Biochemist: The target is an Activator of Hsp90 ATPase homologue 1/2-like C-terminal domain-containing protein from Rhodobacterales, possibly just one domain: MTIEHGNFSVSRTIAASPASVFRAFADEDLKRAWFLNPHLSASDYALDFRVGGGERGRFTMTEGPATGIHENATTYFDIKPDERIVYAYSMSWDGRVHSTSLATVELTSTEAGTRLDYTEAGVFFEGSDGAEMRQGGMEALIDALVATFK

The starting minibinder has 69 residues: MSERLEELKEKLRERVKGIIVTPFGAAEYLIKKFFKENGVTDEDDRKALYEALTEIAKEEKEKYRRRYR

In silico complex, binder last:
């Protein structure tokens, strides 16, 4: 059994300015509104939004198929205000890292507001969710972001 | 009906074999896609399949933990 390498992209149009969309990633309180699933018993979340800074979230699931403690650990590598965010992150389950990814968020001004393009290049260890499930989860997460702008 | 439900549970088991089900919407994505692909519209069947997914995911979690002890 070997490591899966998988890439995917998710694109959405958001009826808000690039600056407003960018702030939803940069401001801890705003990011909590869409990044923390209301069904999660989230205990810890910290955001240090700067190059060399990071993001860490701990999400405890007490019921259902994803029961356990899930964590992300993120490091930011490039931030261009209102335009681009480049970062790497890992996902852990019950203290064991099962995947790592390079991710990009790109924001482009449009007549309707902003086009958001999320791209991920992922490395999924044996037993990880894999690229298909990860894409499905990221689409749902980005849809939650979009929903904050109505 | 019961025979069909057991067939669907077997399909679900194969779909998630060797996979960690994650909370970032992946579980909801997976099960909704499964319902759509298999024409599952009955709410009692959907509930039973979600419960099955939960039990199957716990089994896969235990296998994973033993492998990476």
């Amino acid at each position: 059994m070997t490591i899966e390498h998988g890439n995917f992209s998710v694109s959405r149009t958001i009826a808000a300015s690039p600056a407003s969309v960018f702030r939803a990633f940069a401001d801890e309180d705003l990011k909590r509104a869409w990044f923390l699933n209301p069904h999660l018993s989230a205990s810890d979340y910290a955001l240090d939004f700067r190059v060399g800074g990071g993001e860490r979230g701990r999400f405890t699931m007490t019921e259902g198929p994803a029961t356990g403690i899930h964590e992300n650990a993120t490091t930011y590598f490039d931030i261009k205000p209102d335009e681009r965010i480049v970062y790497a992150y890992s996902m852990s389950w019950d203290g064991r890292v099962h995947s790592t990814s390079l991710a990009t968020v790109e924001l482009t001004s449009t007549e309707a507001g902003t086009r958001l393009d999320y791209t991920e290049a992922g490395v999924f260890f044996e037993g990880s969710d894999g690229a298909e499930m990860r894409q499905g989860g990221m689409e749902a997460l980005i849809d939650a972001l979009v929903a904050t702008f109505k | 009906m019961s025979e069909r439900l057991e067939e669907l549970k077997e399909k679900l088991r194969e779909r998630v074999k060797g996979i960690i089900v994650t909370p970032f919407g992946a579980a909801e994505y997976l099960i909704k896609k499964f319902f759509k692909e298999n024409g599952v519209t009955d709410e009692d069947d959907r509930k039973a399949l979600y419960e099955a997914l939960t039990e199957i995911a716990k089994e896969e979690k235990e296998k994973y933990r033993r492998r990476y002890r």

Where does it sit?

Structural biologist: A binder loop and the two helices after it cover a site that includes the target's Phe35, Phe59, Trp93, Met133 and the loop around Pro65. Every structure and binding outcome here is computed, not measured.

Biochemist: In the binder's third helix, Arg67 forms a salt bridge with target Glu126. Is p.Arg67His a gain, a loss or neutral?

Structural biologist: A predicted loss. Histidine only grazes Glu126, probably being too short and too weakly charged to pair with it.

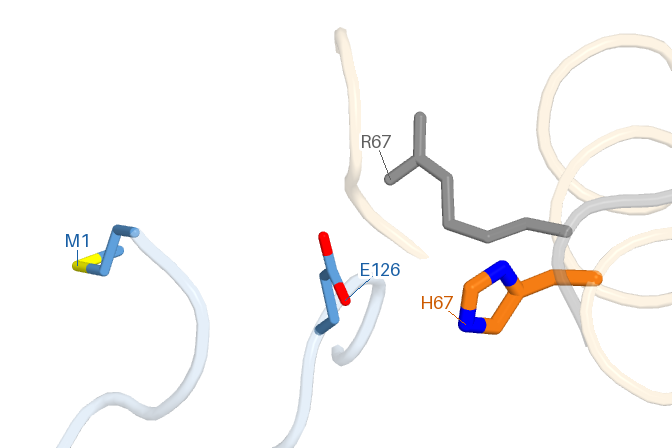
The p.Arg67His swap near target Glu126, with the old side chain gray, the new one orange and target residues blue. Here and below, any dashes link polar atoms that lie close in one sampled model; some don't hold up in repeat predictions, and the text doesn't count them.

Biochemist: Binder loop residue Phe24 nestles against target Phe35, Phe59 and Met91. Is binding lost with p.Phe24Trp?

Structural biologist: No, it's predicted to hold. Tryptophan trades Phe35 for the target's Leu141, so this hydrophobic pocket seems to accept another aromatic. We keep phenylalanine.

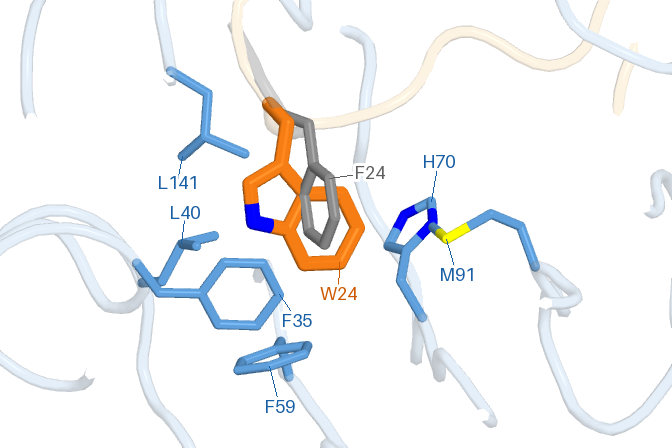
The p.Phe24Trp swap among target Phe35, Phe59, Met91 and Leu141.

Biochemist: Binder Ile20, in the same loop, touches target Trp93, His98 and Gly127, with a backbone hydrogen bond to that glycine. Should I prioritize p.Ile20Asn?

Structural biologist: No, predicted binding falls. The backbone bond survives, but asparagine leaves Trp93 and His98. A polar amide presumably suits those rings less well.

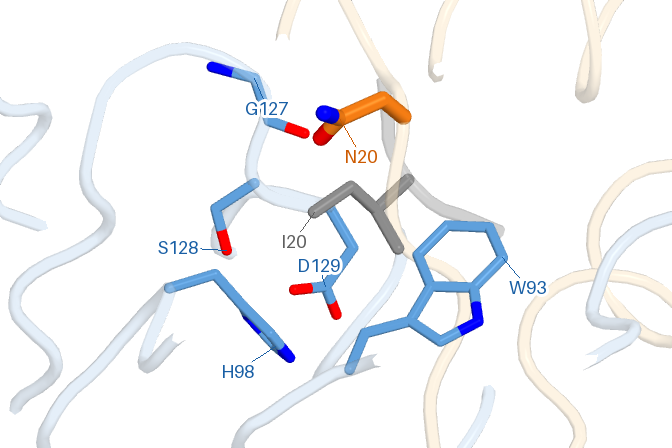
The p.Ile20Asn swap beside target Trp93, His98 and Gly127.

Biochemist: Lys33, in the binder's second helix, pairs with target Glu132. Would p.Lys33Glu bind weaker or stronger?

Structural biologist: Roughly equal, by prediction. Glutamate makes no lasting contact, so that salt bridge apparently contributes little. Lysine stays.

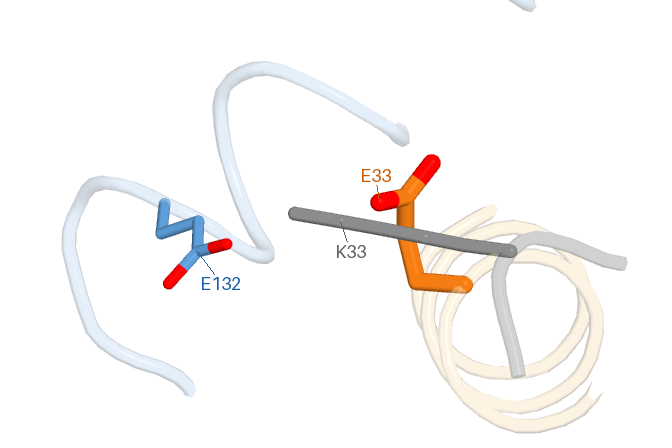
The p.Lys33Glu swap near target Glu132.

Biochemist: Back to binder Phe24, against target Phe35, Phe59 and Met91. How would you label p.Phe24Thr?

Structural biologist: A loss in the predictions. Threonine has no consistent hold on the target, and is probably too small and polar for the pocket.

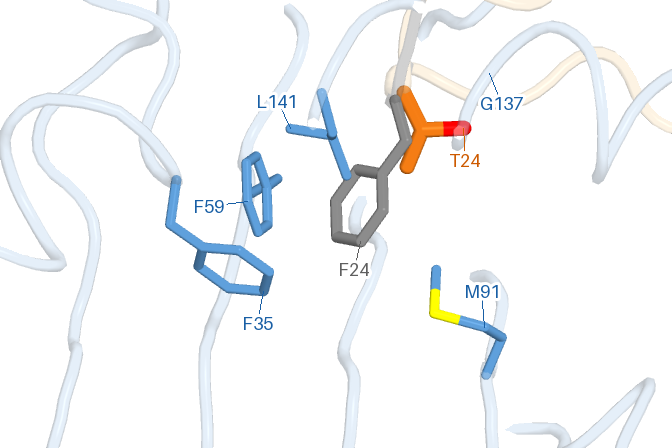
The p.Phe24Thr swap with target Phe35, Phe59 and Met91.

Biochemist: Ala57, in the binder's third helix, rests on target Pro65. Does p.Ala57Phe cost binding?

Structural biologist: Yes, modelled binding declines. Phenylalanine still meets Pro65, but binder Ile20 loses target His98, and binder Pro23 loses target Ala66. The extra bulk may nudge the binder's loop aside.

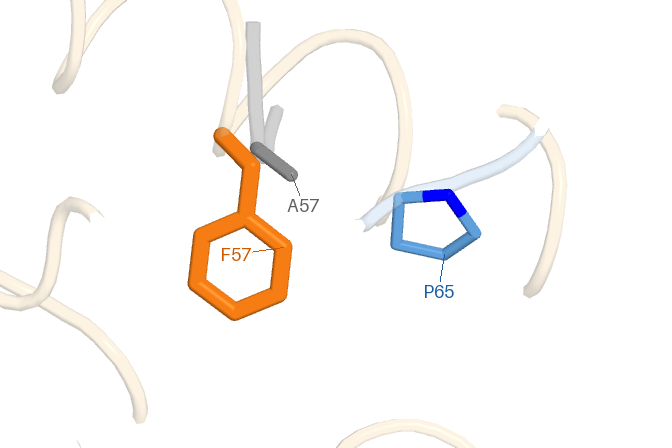
The p.Ala57Phe swap beside target Pro65.

Biochemist: Glu3, in the binder's first helix, has no regular partner on the target. Is p.Glu3Lys worth prioritizing?

Structural biologist: Yes, predicted binding rises, making this the best design so far. Lysine doesn't engage the target either. Elsewhere, binder Phe24 gains target Leu141, and binder Ala27 and Lys61 reach target Pro65. The contacts don't explain how a distant swap does that.

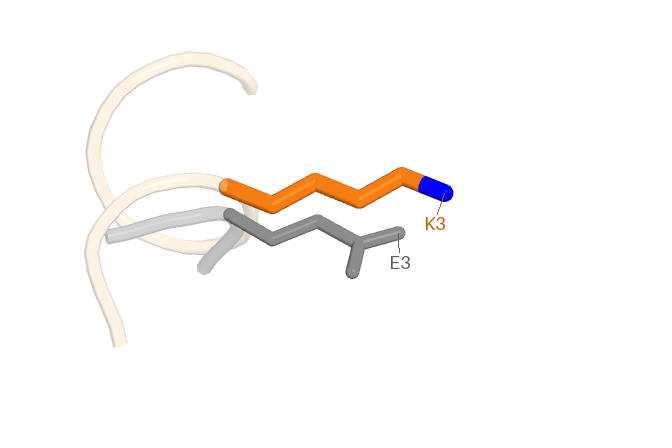
The p.Glu3Lys swap, with no target residue close enough to draw.

Biochemist: With Lys3 carried forward, binder Phe24 touches target Phe35, Met91 and Leu141. Is p.Phe24Ser weaker or stronger?

Structural biologist: Much weaker, most likely. The predictions can't place this variant reliably, so its contacts are unknown. Serine presumably leaves the pocket unfilled.

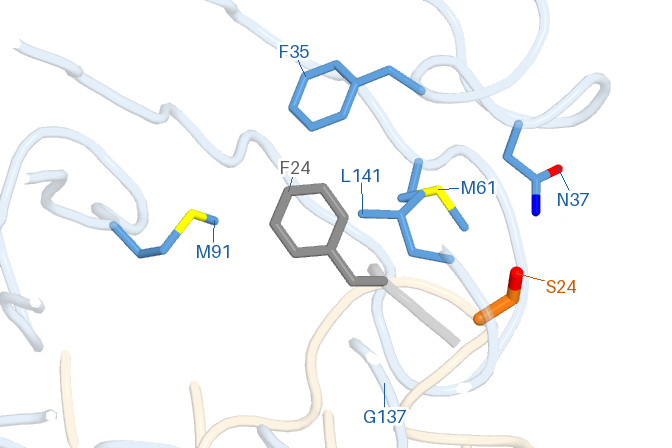
The p.Phe24Ser variant laid onto the earlier design's pose, with target Phe35, Met91 and Leu141.

Biochemist: Binder Ile20 still lies against target Trp93, His98 and Gly127. Gain, loss or neutral for p.Ile20Gln?

Structural biologist: A large predicted loss. Glutamine touches Trp93 and hydrogen-bonds to Gly127's backbone, but loses His98, and its own backbone bond shifts to target Ser128. As with asparagine, binder Tyr64 leaves Trp93. I infer that this spot prefers a hydrophobic side chain.

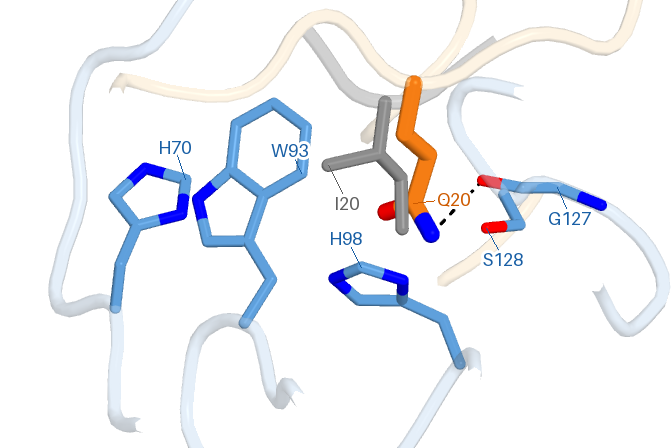
The p.Ile20Gln swap among target Trp93, His98, Gly127 and Ser128.

Biochemist: The binder's terminal Arg69 just brushes target Arg96. Is binding lost with p.Arg69Pro?

Structural biologist: Yes, it's expected to decline. Proline gains a backbone hydrogen bond with Arg96, but binder Arg65 leaves target Trp93, and binder Ala27 and Lys61 lose target Pro65. Proline may distort the end of the helix.

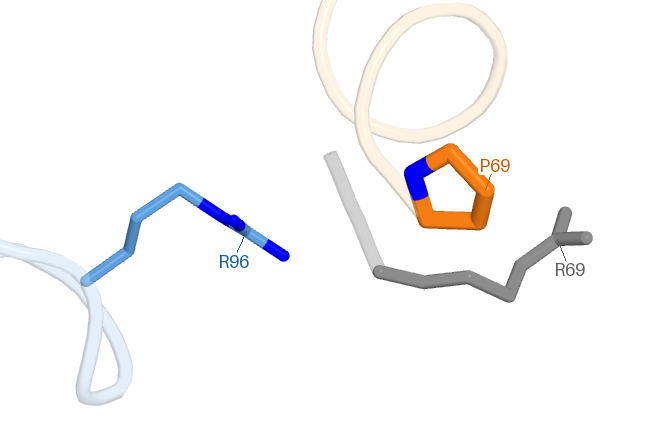
The p.Arg69Pro swap near target Arg96.

Biochemist: Tyr50, in the binder's third helix, leans on target Pro65. Should I put p.Tyr50Glu high on my list?

Structural biologist: Yes, computed binding improves, and this becomes the best design so far. Glutamate itself makes no stable contact. Binder Thr22 gains a hydrogen bond to target Asp129, while binder Phe24 loses target Met91. Removing the ring may let the binder resettle, though the contacts give no clear cause.

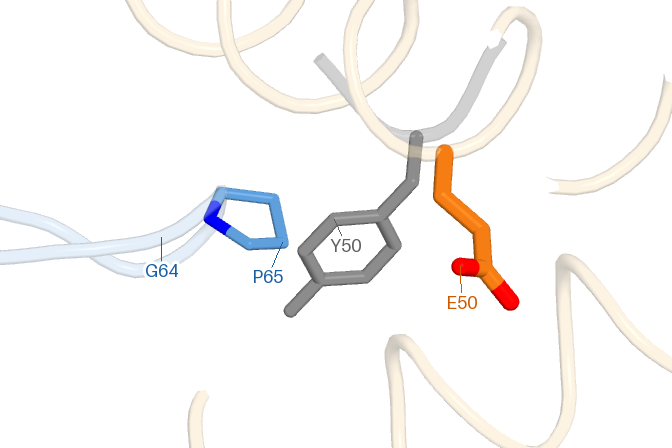
The p.Tyr50Glu swap near target Gly64 and Pro65.

Biochemist: With Lys3 and Glu50 in place, binder Phe24 touches target Phe59 and Leu141. Would p.Phe24Ser be weaker or stronger here?

Structural biologist: Far weaker, most likely, and again no trustworthy placement emerges. Together with threonine and tryptophan, that suggests the pocket needs a large ring.

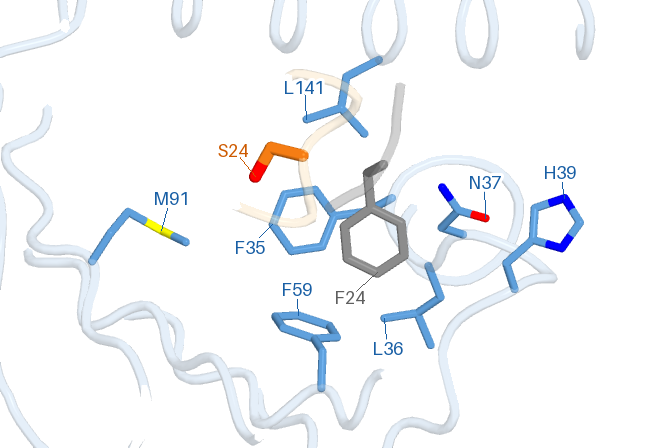
The p.Phe24Ser swap with target Phe35, Phe59, Met91 and Leu141.

Biochemist: Lys61, in the binder's third helix, hydrogen-bonds to target Pro65's backbone and touches Ala66, Thr67 and Trp93. How do you label p.Lys61Arg?

Structural biologist: Neutral, as modelled. Arginine keeps all but the Ala66 contact, probably because it too is a long hydrogen-bond donor. We keep lysine.

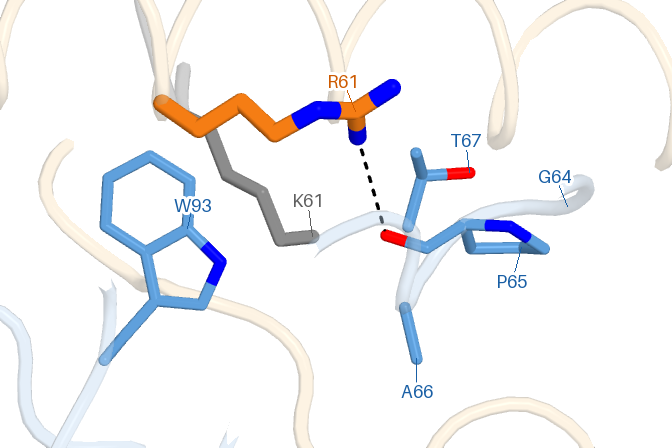
The p.Lys61Arg swap beside target Pro65, Ala66, Thr67 and Trp93.

Biochemist: Binder Thr54, in that same helix, sits against target Gly64 and Pro65. Does binding drop with p.Thr54Arg?

Structural biologist: Yes, predicted binding drops sharply. Arginine keeps neither contact and finds no lasting replacement. A long, charged side chain probably can't fit so close to that target loop.

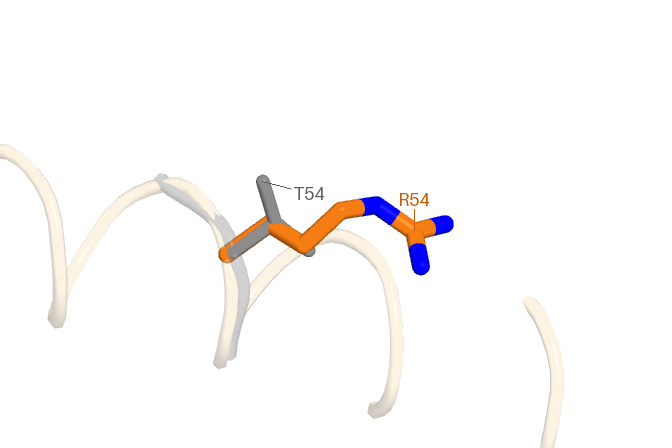
The p.Thr54Arg swap, with the old binder laid onto the new pose and no target residue close enough to draw.

Biochemist: Binder loop residue Gly25 only skims target Gly137 and Ala140. Should I prioritize p.Gly25Pro?

Structural biologist: No, expected binding falls steeply. Proline touches target Gly137 and Leu141, but binder Thr22 loses its hydrogen bond to target Asp129, and binder Pro23 leaves target Met61. The rigid ring likely bends the loop out of shape.

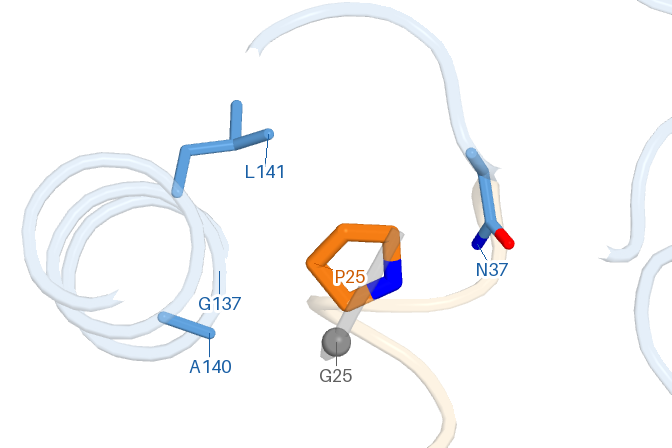
The p.Gly25Pro swap beside target Gly137, Ala140 and Leu141.

Biochemist: Binder Lys61 still bonds to target Pro65's backbone and touches Ala66, Thr67 and Trp93. Would p.Lys61Gln bind weaker or stronger?

Structural biologist: Stronger, by prediction, so we keep it. Glutamine hydrogen-bonds to Thr67's backbone instead and stays against Trp93. Positive charge seems unnecessary here, and a shorter, neutral donor may fit better than lysine or arginine.

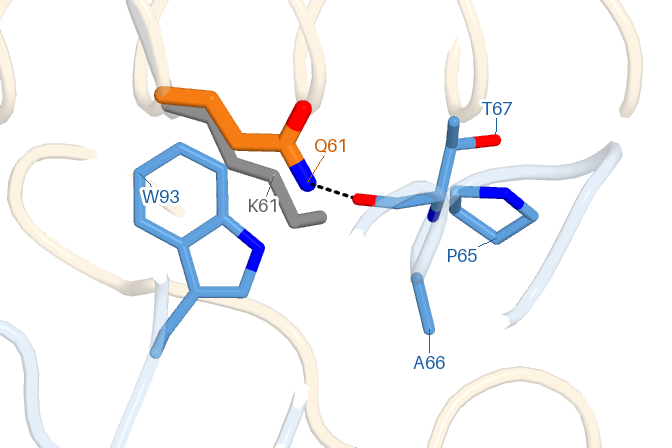
The p.Lys61Gln swap beside target Pro65, Thr67 and Trp93.

Biochemist: Which design is best overall?

Structural biologist: The one combining p.Glu3Lys, p.Tyr50Glu and p.Lys61Gln. It has a confidently modelled interface and is predicted to bind far better than the start: MSKRLEELKEKLRERVKGIIVTPFGAAEYLIKKFFKENGVTDEDDRKALEEALTEIAKEEQEKYRRRYR

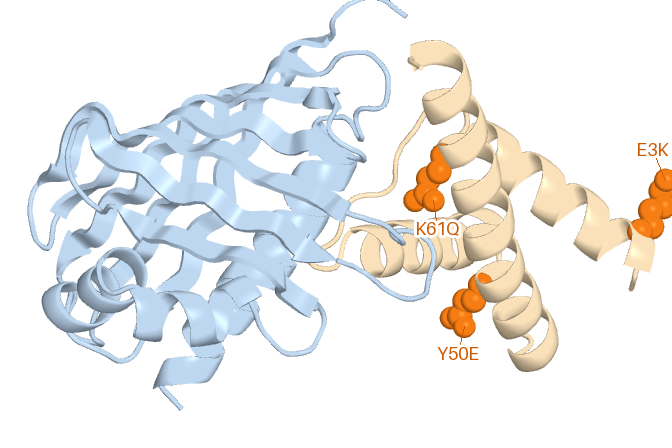
The final complex, with the target pale blue, the binder pale orange and side chains that differ from the start as orange spheres.

Biochemist: So what does this target want from a binder?

Structural biologist: The predictions put the binder's loop at the center. They favor an aromatic at 24 for the target's Phe35, Phe59 and Leu141 pocket, hydrophobic Ile20 against target Trp93, and glycine at 25.

Along the binder's third helix, they favor compact residues at 54 and 57 against target Pro65, glutamine at 61 for target Thr67's backbone, and arginine over histidine at 67. Lys3 and Glu50 are favored without steadily touching the target, while the charge at 33 seems to matter little.

They disfavor small polar residues at binder position 24, amides at 20, bulk at 54 or 57, and proline at 25 or 69, even where the swap adds a contact.